The starting design is a 118-residue nanobody (VHH) modelled against the C-terminal helicase domain of TGBp1, the movement and silencing protein of Foxtail mosaic virus. All structures and binding effects described here are computed predictions, not experimental measurements.

Target sequence: NRTHRLGQLTVDALRRVGFDITFAGTQTEDYGFQEGHLYTSQFYGQVISLDTQAHKIAVRHGLAPLSALETRGLEFDETTVITTKTSLEEVKDRHMVYVALTRHRRTCHLYTAHFAPSA

Starting design: QVQLVESGGGLVQAGGSLRLSCAASGFTLSENNVAWFRRAPGKEREFVAAIFLIRNLTFYTDSVKGRFTISRDHAKNTVSLQMNSLRPEDTAVYYCATRDLYTGEDYWGQGTRVTVSA

Predicted complex (target, then binder):
């Protein structure tokens, strides 16, 4: 379990969605996750893509996205994880999902194509 | 108070056209990303088209490419969806949505109904 660098907010959020992880560190700058919709939200920090189509979207924005695999062993102050899937559960490679969601020191913005209206 | 209002829906025969409009009050659409979504009877809402602030880049779901065009009107503070060559499967309630760049708040319209008859 490599959770000593992850903050409590990130660990708690990951546990709520079914990842088996235990908080063991003292990270104090973790602001956890900010959710949004891929097609309305702004991209911040390092963009990390979970599928080829999401990757192309970021490239068209003039950004330099990394795939989840490319981020192993790296860490960023702020990340934006993107997928064209309607939920994270539809991304089959669960290890790569975990890697992508744990690259941030402060905030991870998580954008899917799921439209969940408040009204 | 921010409000988004869709308009332009209605009943149209297959092959026809409609132009939807999204107007904002209390909010500047031209400074934010704007997207259209739709919800067909018995289905989940789905993405239709988006126009991004950066270079007005546009994105479309595959089923509407070449038939629908999203655009901005800076002077009117509106975003429009021109829907051509309409098909019965385009029947849905259409919603516009945006996210405030500064506050991070999501805003949605109430929707406008589009019905395409065979």
């Amino acid at each position: 379990n490599r959770t000593h660098r992850l903050g409590q907010l990130t660990v708690d959020a990951l546990r709520r969605v079914g990842f088996d992880i235990t908080f063991a560190g003292t990270q104090t700058e973790d602001y956890g996750f900010q959710e949004g919709h891929l097609y309305t939200s702004q991209f911040y920090g390092q963009v990390i893509s979970l599928d080829t189509q999401a990757h192309k979207i970021a490239v068209r924005h003039g950004l330099a996205p990394l795939s989840a695999l490319e981020t192993r062993g790296l860490e960023f102050d702020e990340t934006t994880v993107i997928t064209t899937k309607t939920s994270l559960e539809e991304v089959k490679d669960r290890h790569m999902v975990y890697v992508a969601l744990t690259r941030h020191r402060r905030t991870c913005h998580l954008y899917t194509a799921h439209f969940a209206p408040s009204a | 108070q921010v409000q988004l209002v869709e308009s332009g829906g209605g009943l149209v025969q297959a092959g026809g056209s409609l132009r939807l409009s999204c107007a904002a009050s209390g909010f500047t659409l031209s400074e934010n990303n704007v997207a259209w979504f739709r919800r067909a009877p018995g289905k989940e809402r789905e993405f239709v088209a988006a126009i991004f602030l950066i270079r007005n880049l546009t994105f479309y779901t595959d089923s509407v490419k070449g038939r629908f065009t999203i655009s901005r009107d800076h002077a009117k503070n509106t975003v429009s969806l021109q829907m051509n060559s309409l098909r019965p499967e385009d029947t849905a309630v259409y919603y516009c949505a945006t996210r405030d760049l500064y506050t991070g708040e999501d805003y949605w319209g109430q929707g406008t109904r589009v019905t395409v008859s065979a």

Residues are numbered sequentially along each chain, without an antibody numbering scheme. The binder gathers A35, F47, A50, F52 and F59 around Y39, a tyrosine in a target loop. Its CDR2 lies against a target helix bearing I57, R60 and H61. Binder N33 in CDR1 and R99 in CDR3 meet target T40 and S41, while framework residues F37, R45 and W108 rest on target F115.

Each variant makes one substitution in the template, meaning the best design so far, and is judged against it. The starting design is the first template.

## Variant 1: position 57

With L to A at position 57, the binder is predicted to grip the target less well. This CDR2 leucine lies against target R60 and H61, and with alanine the model finds no reliable placement for the binder. The shorter side chain probably gives up packing that this template needs, so leucine stays.

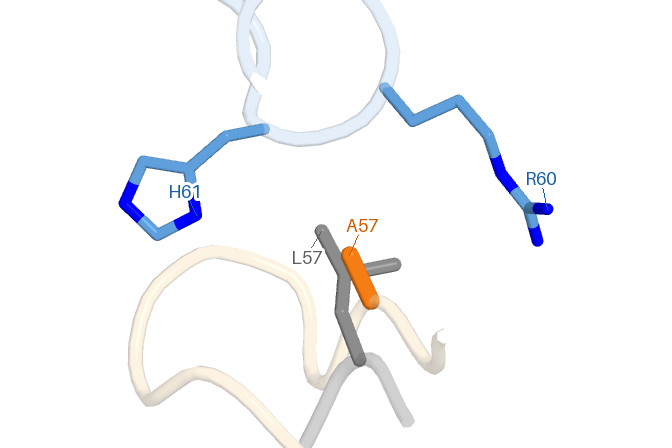
L to A at binder position 57 beside target R60 and H61, with the old side chain in gray, the new one in orange and target residues in blue. Dashes in these pictures mark polar contacts in a single prediction; only those that persist from model to model count as bonds in the text.

## Variant 2: position 101

With L to R at position 101 in place, the binder appears in the model to outbind the template. Leucine in this CDR3 position packs against target Q42. Arginine keeps that contact and adds a hydrogen bond from its own backbone to target Y44. Because the bond uses the main chain, the side chain may help indirectly, by settling the loop in a polar neighborhood. This variant becomes the template.

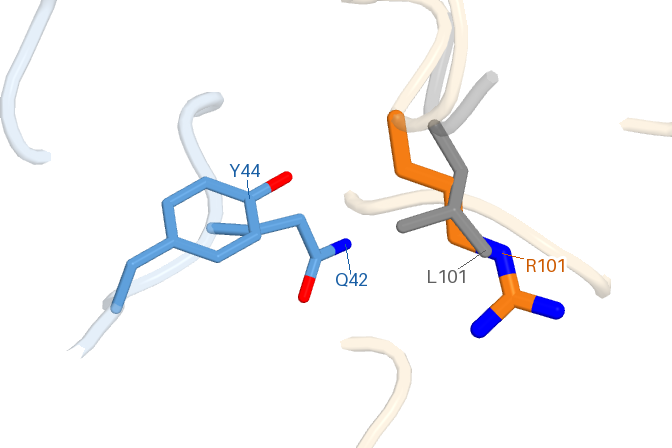
L to R at binder position 101, with target Q42 and Y44.

## Variant 3: position 59

Under F to H at position 59, predicted affinity holds about steady. The CDR2 phenylalanine touches target Y39, I57, R60 and H61. Histidine still packs against Y39 and I57 and forms a hydrogen bond to R60, but leaves H61. A smaller, more polar ring seems to trade some packing for a bond of similar worth. The template keeps phenylalanine.

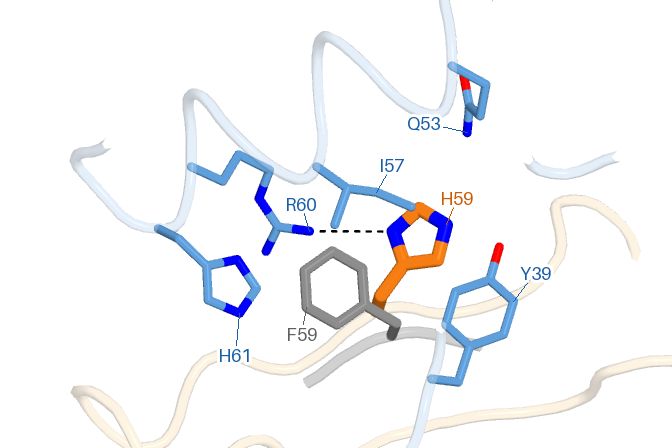
F to H at binder position 59, with target Y39, I57, R60 and H61.

## Variant 4: position 105

Carrying E to Y at position 105, the binder forms an interaction predicted to be much weaker than the template's. The CDR3 glutamate has no lasting contact with the target, yet the tyrosine variant cannot be positioned with confidence. The contacts do not explain this result, and glutamate is retained.

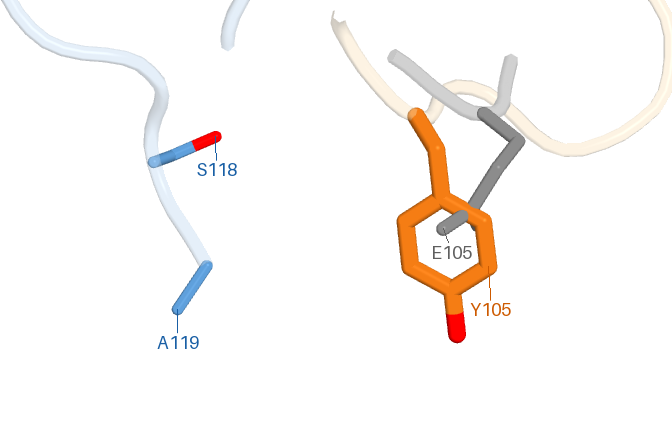
E to Y at binder position 105, with target S118 and A119.

## Variant 5: position 52

Once F to W at position 52 is in the sequence, affinity is expected to be far lower. The CDR2 phenylalanine bridges target Y39 in the loop and H61 in the helix, whereas tryptophan yields no convincing complex. Its larger ring system may not fit between these surfaces. The template is unchanged.

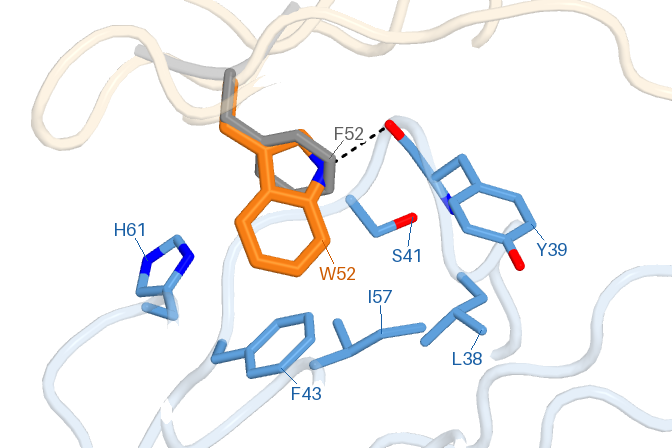
F to W at binder position 52, with target Y39, F43, I57 and H61.

## Variant 6: position 53

Think of L to W at position 53 as a large upgrade to predicted binding. Leucine at this CDR2 position makes no consistent target contact, while tryptophan forms a hydrogen bond to target Q42. The indole ring has an NH donor that leucine lacks, a plausible match for the glutamine amide.

Elsewhere, binder L57 and F59 lose contact with target H61, and binder R99 loses its hydrogen bond to target S41. The gain comes despite these losses, and the variant, carrying both W53 and R101, becomes the template.

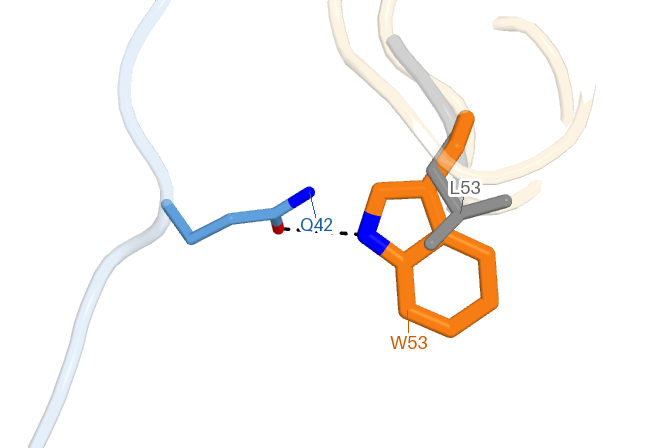
L to W at binder position 53, with target Q42.

## Variant 7: position 57

With L to Y at position 57, the binder's modelled grip is far worse. Tyrosine rests against target R60 as leucine does, but its neighbors are disturbed. Binder R55 loses its hydrogen bond to the backbone of R60, and the backbone of binder T58 loses its bond to the same residue. The bulky ring probably wedges CDR2 away from the helix, and it is not kept.

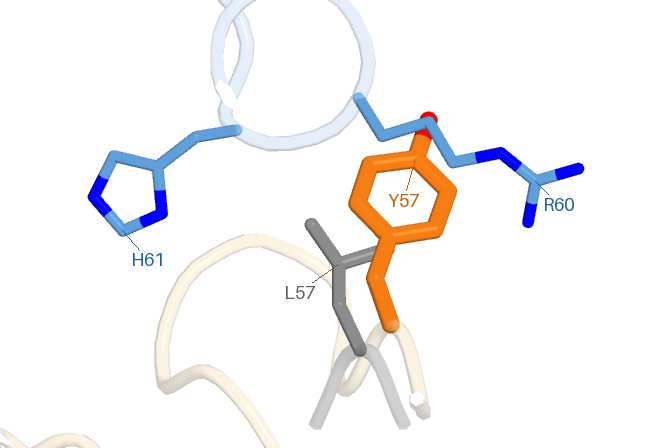
L to Y at binder position 57, with target R60 and H61.

## Variant 8: position 57

With L to A at position 57 in place, the binder is predicted to outbind the current template. Alanine still reaches target R60. Binder F52 gains contact with target F43, and binder R55 exchanges its hydrogen bond to the R60 backbone for packing against target H61 and G62. A small side chain may let CDR2 settle more closely.

The same substitution is unfavorable in variant 1, before R101 and W53 are present. With W53, leucine has already lost its contact with target H61, so there may be less to sacrifice by shortening it. The value of a substitution depends on the sequence around it. A57 joins the template.

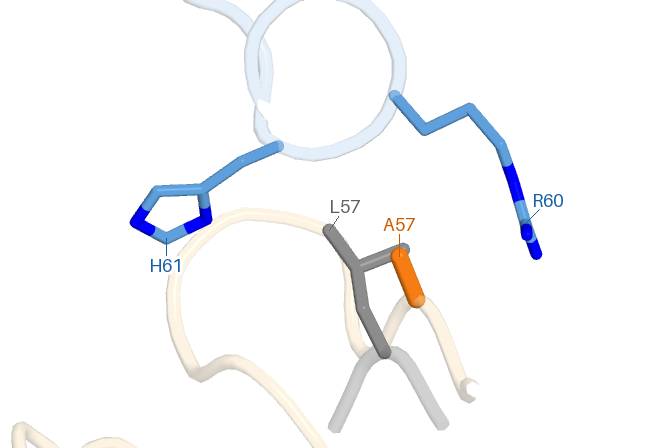
L to A at binder position 57, with target R60 and H61.

## Variant 9: position 99

Carrying R to G at position 99, the binder forms a far weaker computed interaction than the template does. This CDR3 arginine hydrogen-bonds to the backbone of target E35, pairs its own backbone with that of target T40, and lies against target S41. With glycine, no dependable binding arrangement emerges. Removing the side chain probably costs the reach to E35 and may also loosen the loop. Arginine stays.

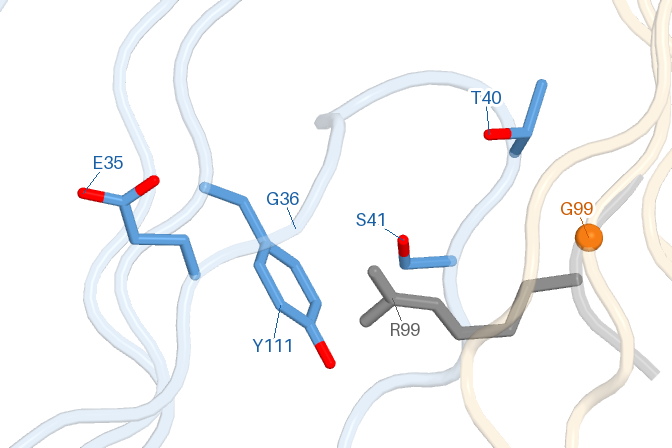
R to G at binder position 99, with target E35, T40 and S41.

## Variant 10: position 55

Once R to L at position 55 is in the sequence, predicted affinity is much lower. The CDR2 arginine lies across target H61 and G62 at the end of the helix, and the leucine variant has no well-defined placement. Although the old contacts are packing contacts, a shorter, branched hydrophobic group apparently cannot replace a long, flexible chain with a charged tip. The template keeps R55.

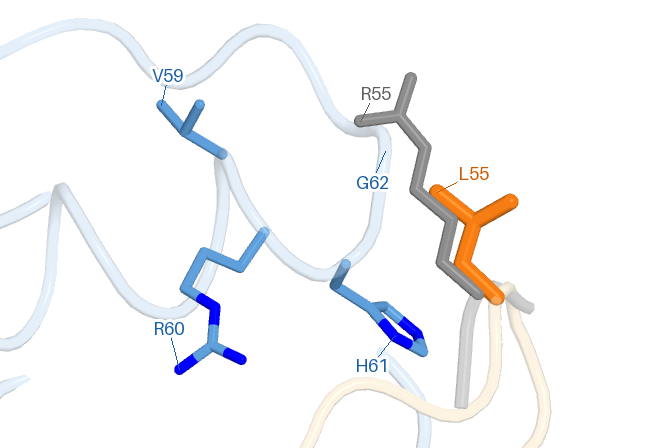
R to L at binder position 55, with target R60, H61 and G62.

## Variant 11: position 98

Think of T to A at position 98 as a severe downgrade to modelled binding. The CDR3 threonine only grazes target T40, yet alanine leaves the complex uncertain. So slight a contact does not account for the loss, though threonine might support the base of the loop next to binder R99. It is retained.

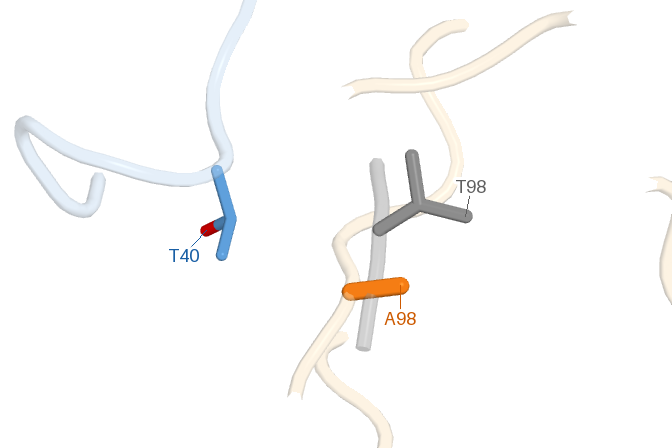
T to A at binder position 98, with target T40.

## Variant 12: position 59

With F to D at position 59, the binder is expected to hold the target far more loosely. Phenylalanine now covers target Y39, I57 and R60, and the aspartate variant cannot be placed reliably. A negative charge might seem suited to R60, but it comes without a ring to cover Y39 and I57. Together with the tolerance of histidine in an earlier template, this suggests that ring packing is what matters here. F59 stays.

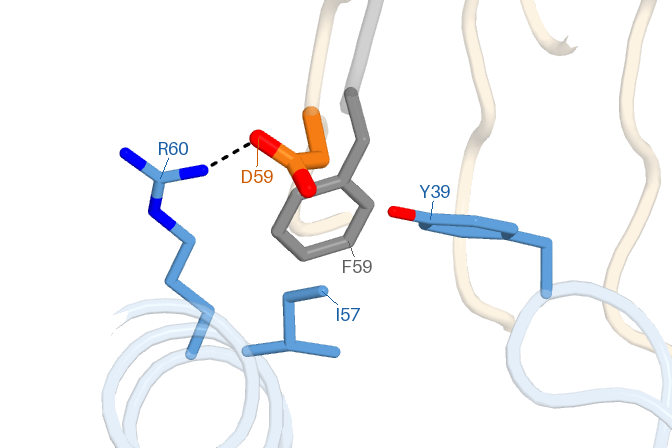
F to D at binder position 59, with target Y39, I57 and R60.

## Variant 13: position 99

With R to H at position 99 in place, the binder falls far short of the template in predicted binding. Arginine's contacts with target E35, T40 and S41 give way to an unresolved interface. Histidine can donate hydrogen bonds, but it is shorter and mostly uncharged, and probably cannot reach the E35 backbone. The substitution is dropped.

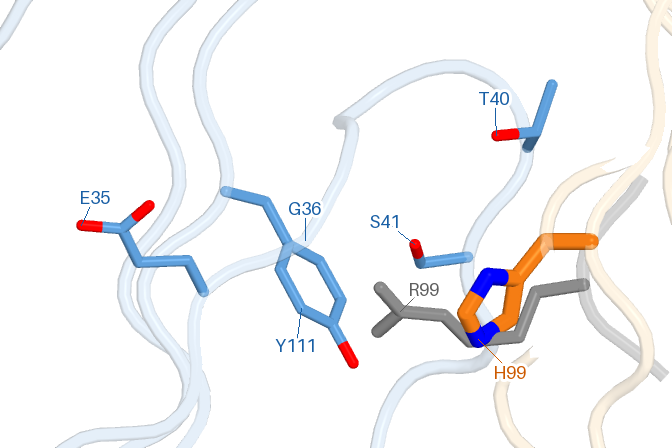
R to H at binder position 99, with target E35, T40 and S41.

## Variant 14: position 32

Under N to D at position 32, computed affinity goes down. The CDR1 asparagine hydrogen-bonds to target Q42, whereas aspartate only brushes it, and binder R55 also loses contact with target H61. Since asparagine and aspartate are nearly the same size, the likely cause is the missing amide donor or the added charge. N32 is kept.

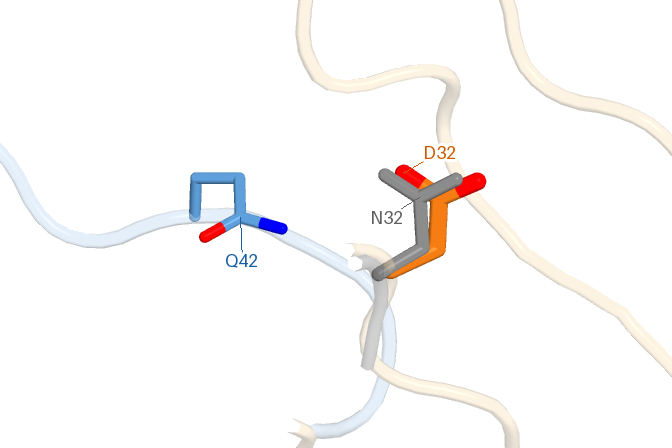
N to D at binder position 32, with target Q42.

## Variant 15: position 52

Carrying F to W at position 52, the binder is predicted to interact much more weakly than the current template. Phenylalanine now nestles among target Y39, F43, I57 and H61, and tryptophan again gives no trustworthy complex. Unlike alanine at position 57, it fares the same in both backgrounds, consistent with a site too tight for the larger ring. The template is unchanged.

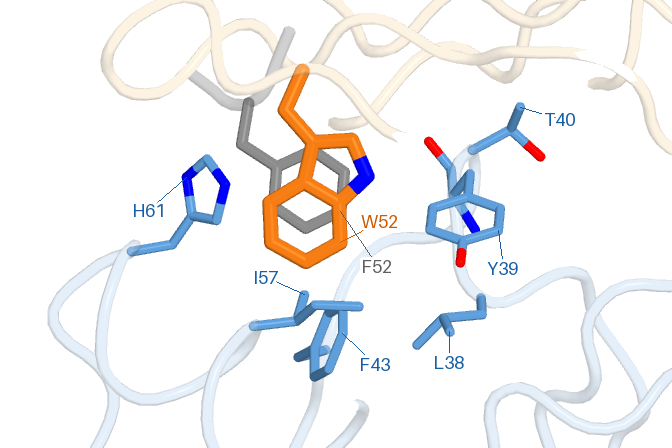
F to W at binder position 52, with target Y39, F43, I57 and H61.

## Variant 16: position 99

Once R to E at position 99 is in the sequence, expected affinity is far lower. Where arginine engages target E35, T40 and S41, glutamate leaves the binder without a settled position. Its carboxylate cannot donate a hydrogen bond to a backbone carbonyl and may be repelled by E35. The glycine, histidine and glutamate results all suggest a need for a long, positively charged donor, and arginine remains.

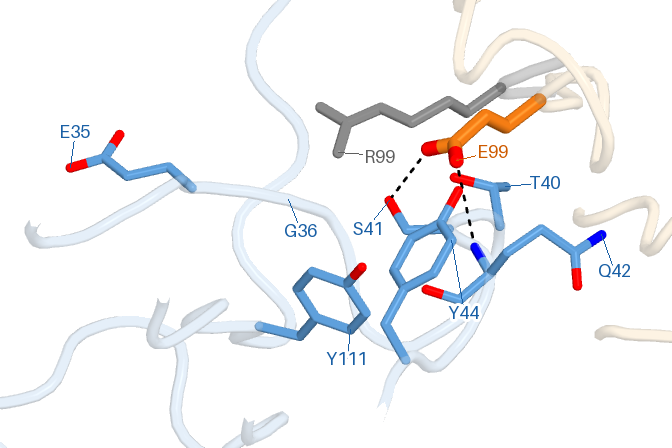
R to E at binder position 99, with target E35, T40 and S41.

## Variant 17: position 52

Think of F to M at position 52 as a large downgrade to predicted binding. The ring's contacts with target Y39, F43, I57 and H61 have no clear counterpart, because the methionine complex is too uncertain to interpret. Methionine is hydrophobic but flexible and lacks a flat face. As tryptophan also fares poorly, the site seems to select for both shape and size. F52 stays.

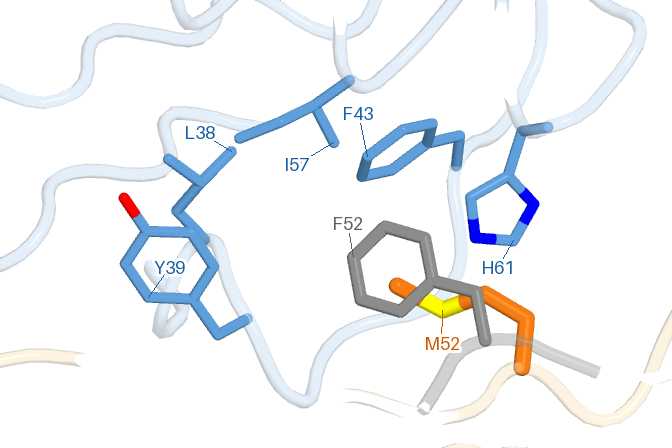
F to M at binder position 52, with target Y39, F43, I57 and H61.

## The resulting design

The best design overall is variant 8, which is predicted to bind far better than the start. It carries L to W at position 53, L to A at position 57 and L to R at position 101, and its interface is modelled with confidence.

Final design: QVQLVESGGGLVQAGGSLRLSCAASGFTLSENNVAWFRRAPGKEREFVAAIFWIRNATFYTDSVKGRFTISRDHAKNTVSLQMNSLRPEDTAVYYCATRDRYTGEDYWGQGTRVTVSA

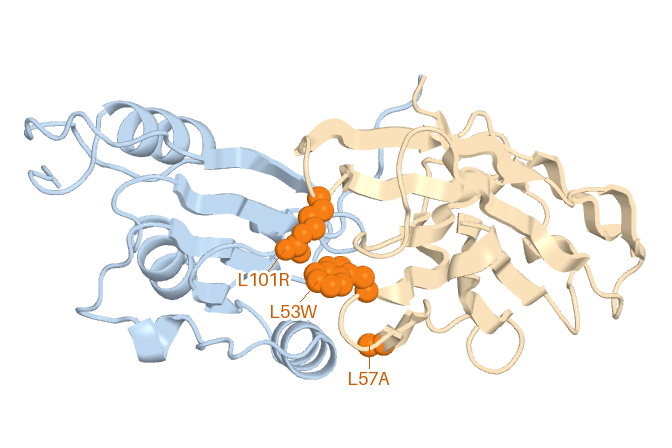
The whole final complex, with the target in pale blue, the binder in pale orange and the side chains that differ from the start as orange spheres.

## What the target wants from a binder

The predictions favor closely fitted aromatic rings around target Y39 and the neighboring helix. Binder position 52 prefers phenylalanine to tryptophan or methionine, and position 59 wants a ring, with histidine comparable to phenylalanine in the template where it is tried. Along target R60 to G62, the preferred arrangement is arginine at binder position 55 and, once W53 and R101 are present, a small alanine at 57.

Along the target loop from T40 to Q42, the predictions favor hydrogen-bond donors. Binder N32 and W53 bond to target Q42 while R101 packs against it, and binder R99 links the backbones of target E35 and T40.

The substitutions to avoid, on these predictions, are a bulky ring at binder position 57, leucine at 55, acidic residues at 32, 59 or 99, and shorter replacements for R99. Binder T98 and E105 are also best preserved, since the substitution tried at each is costly despite little or no direct contact with the target.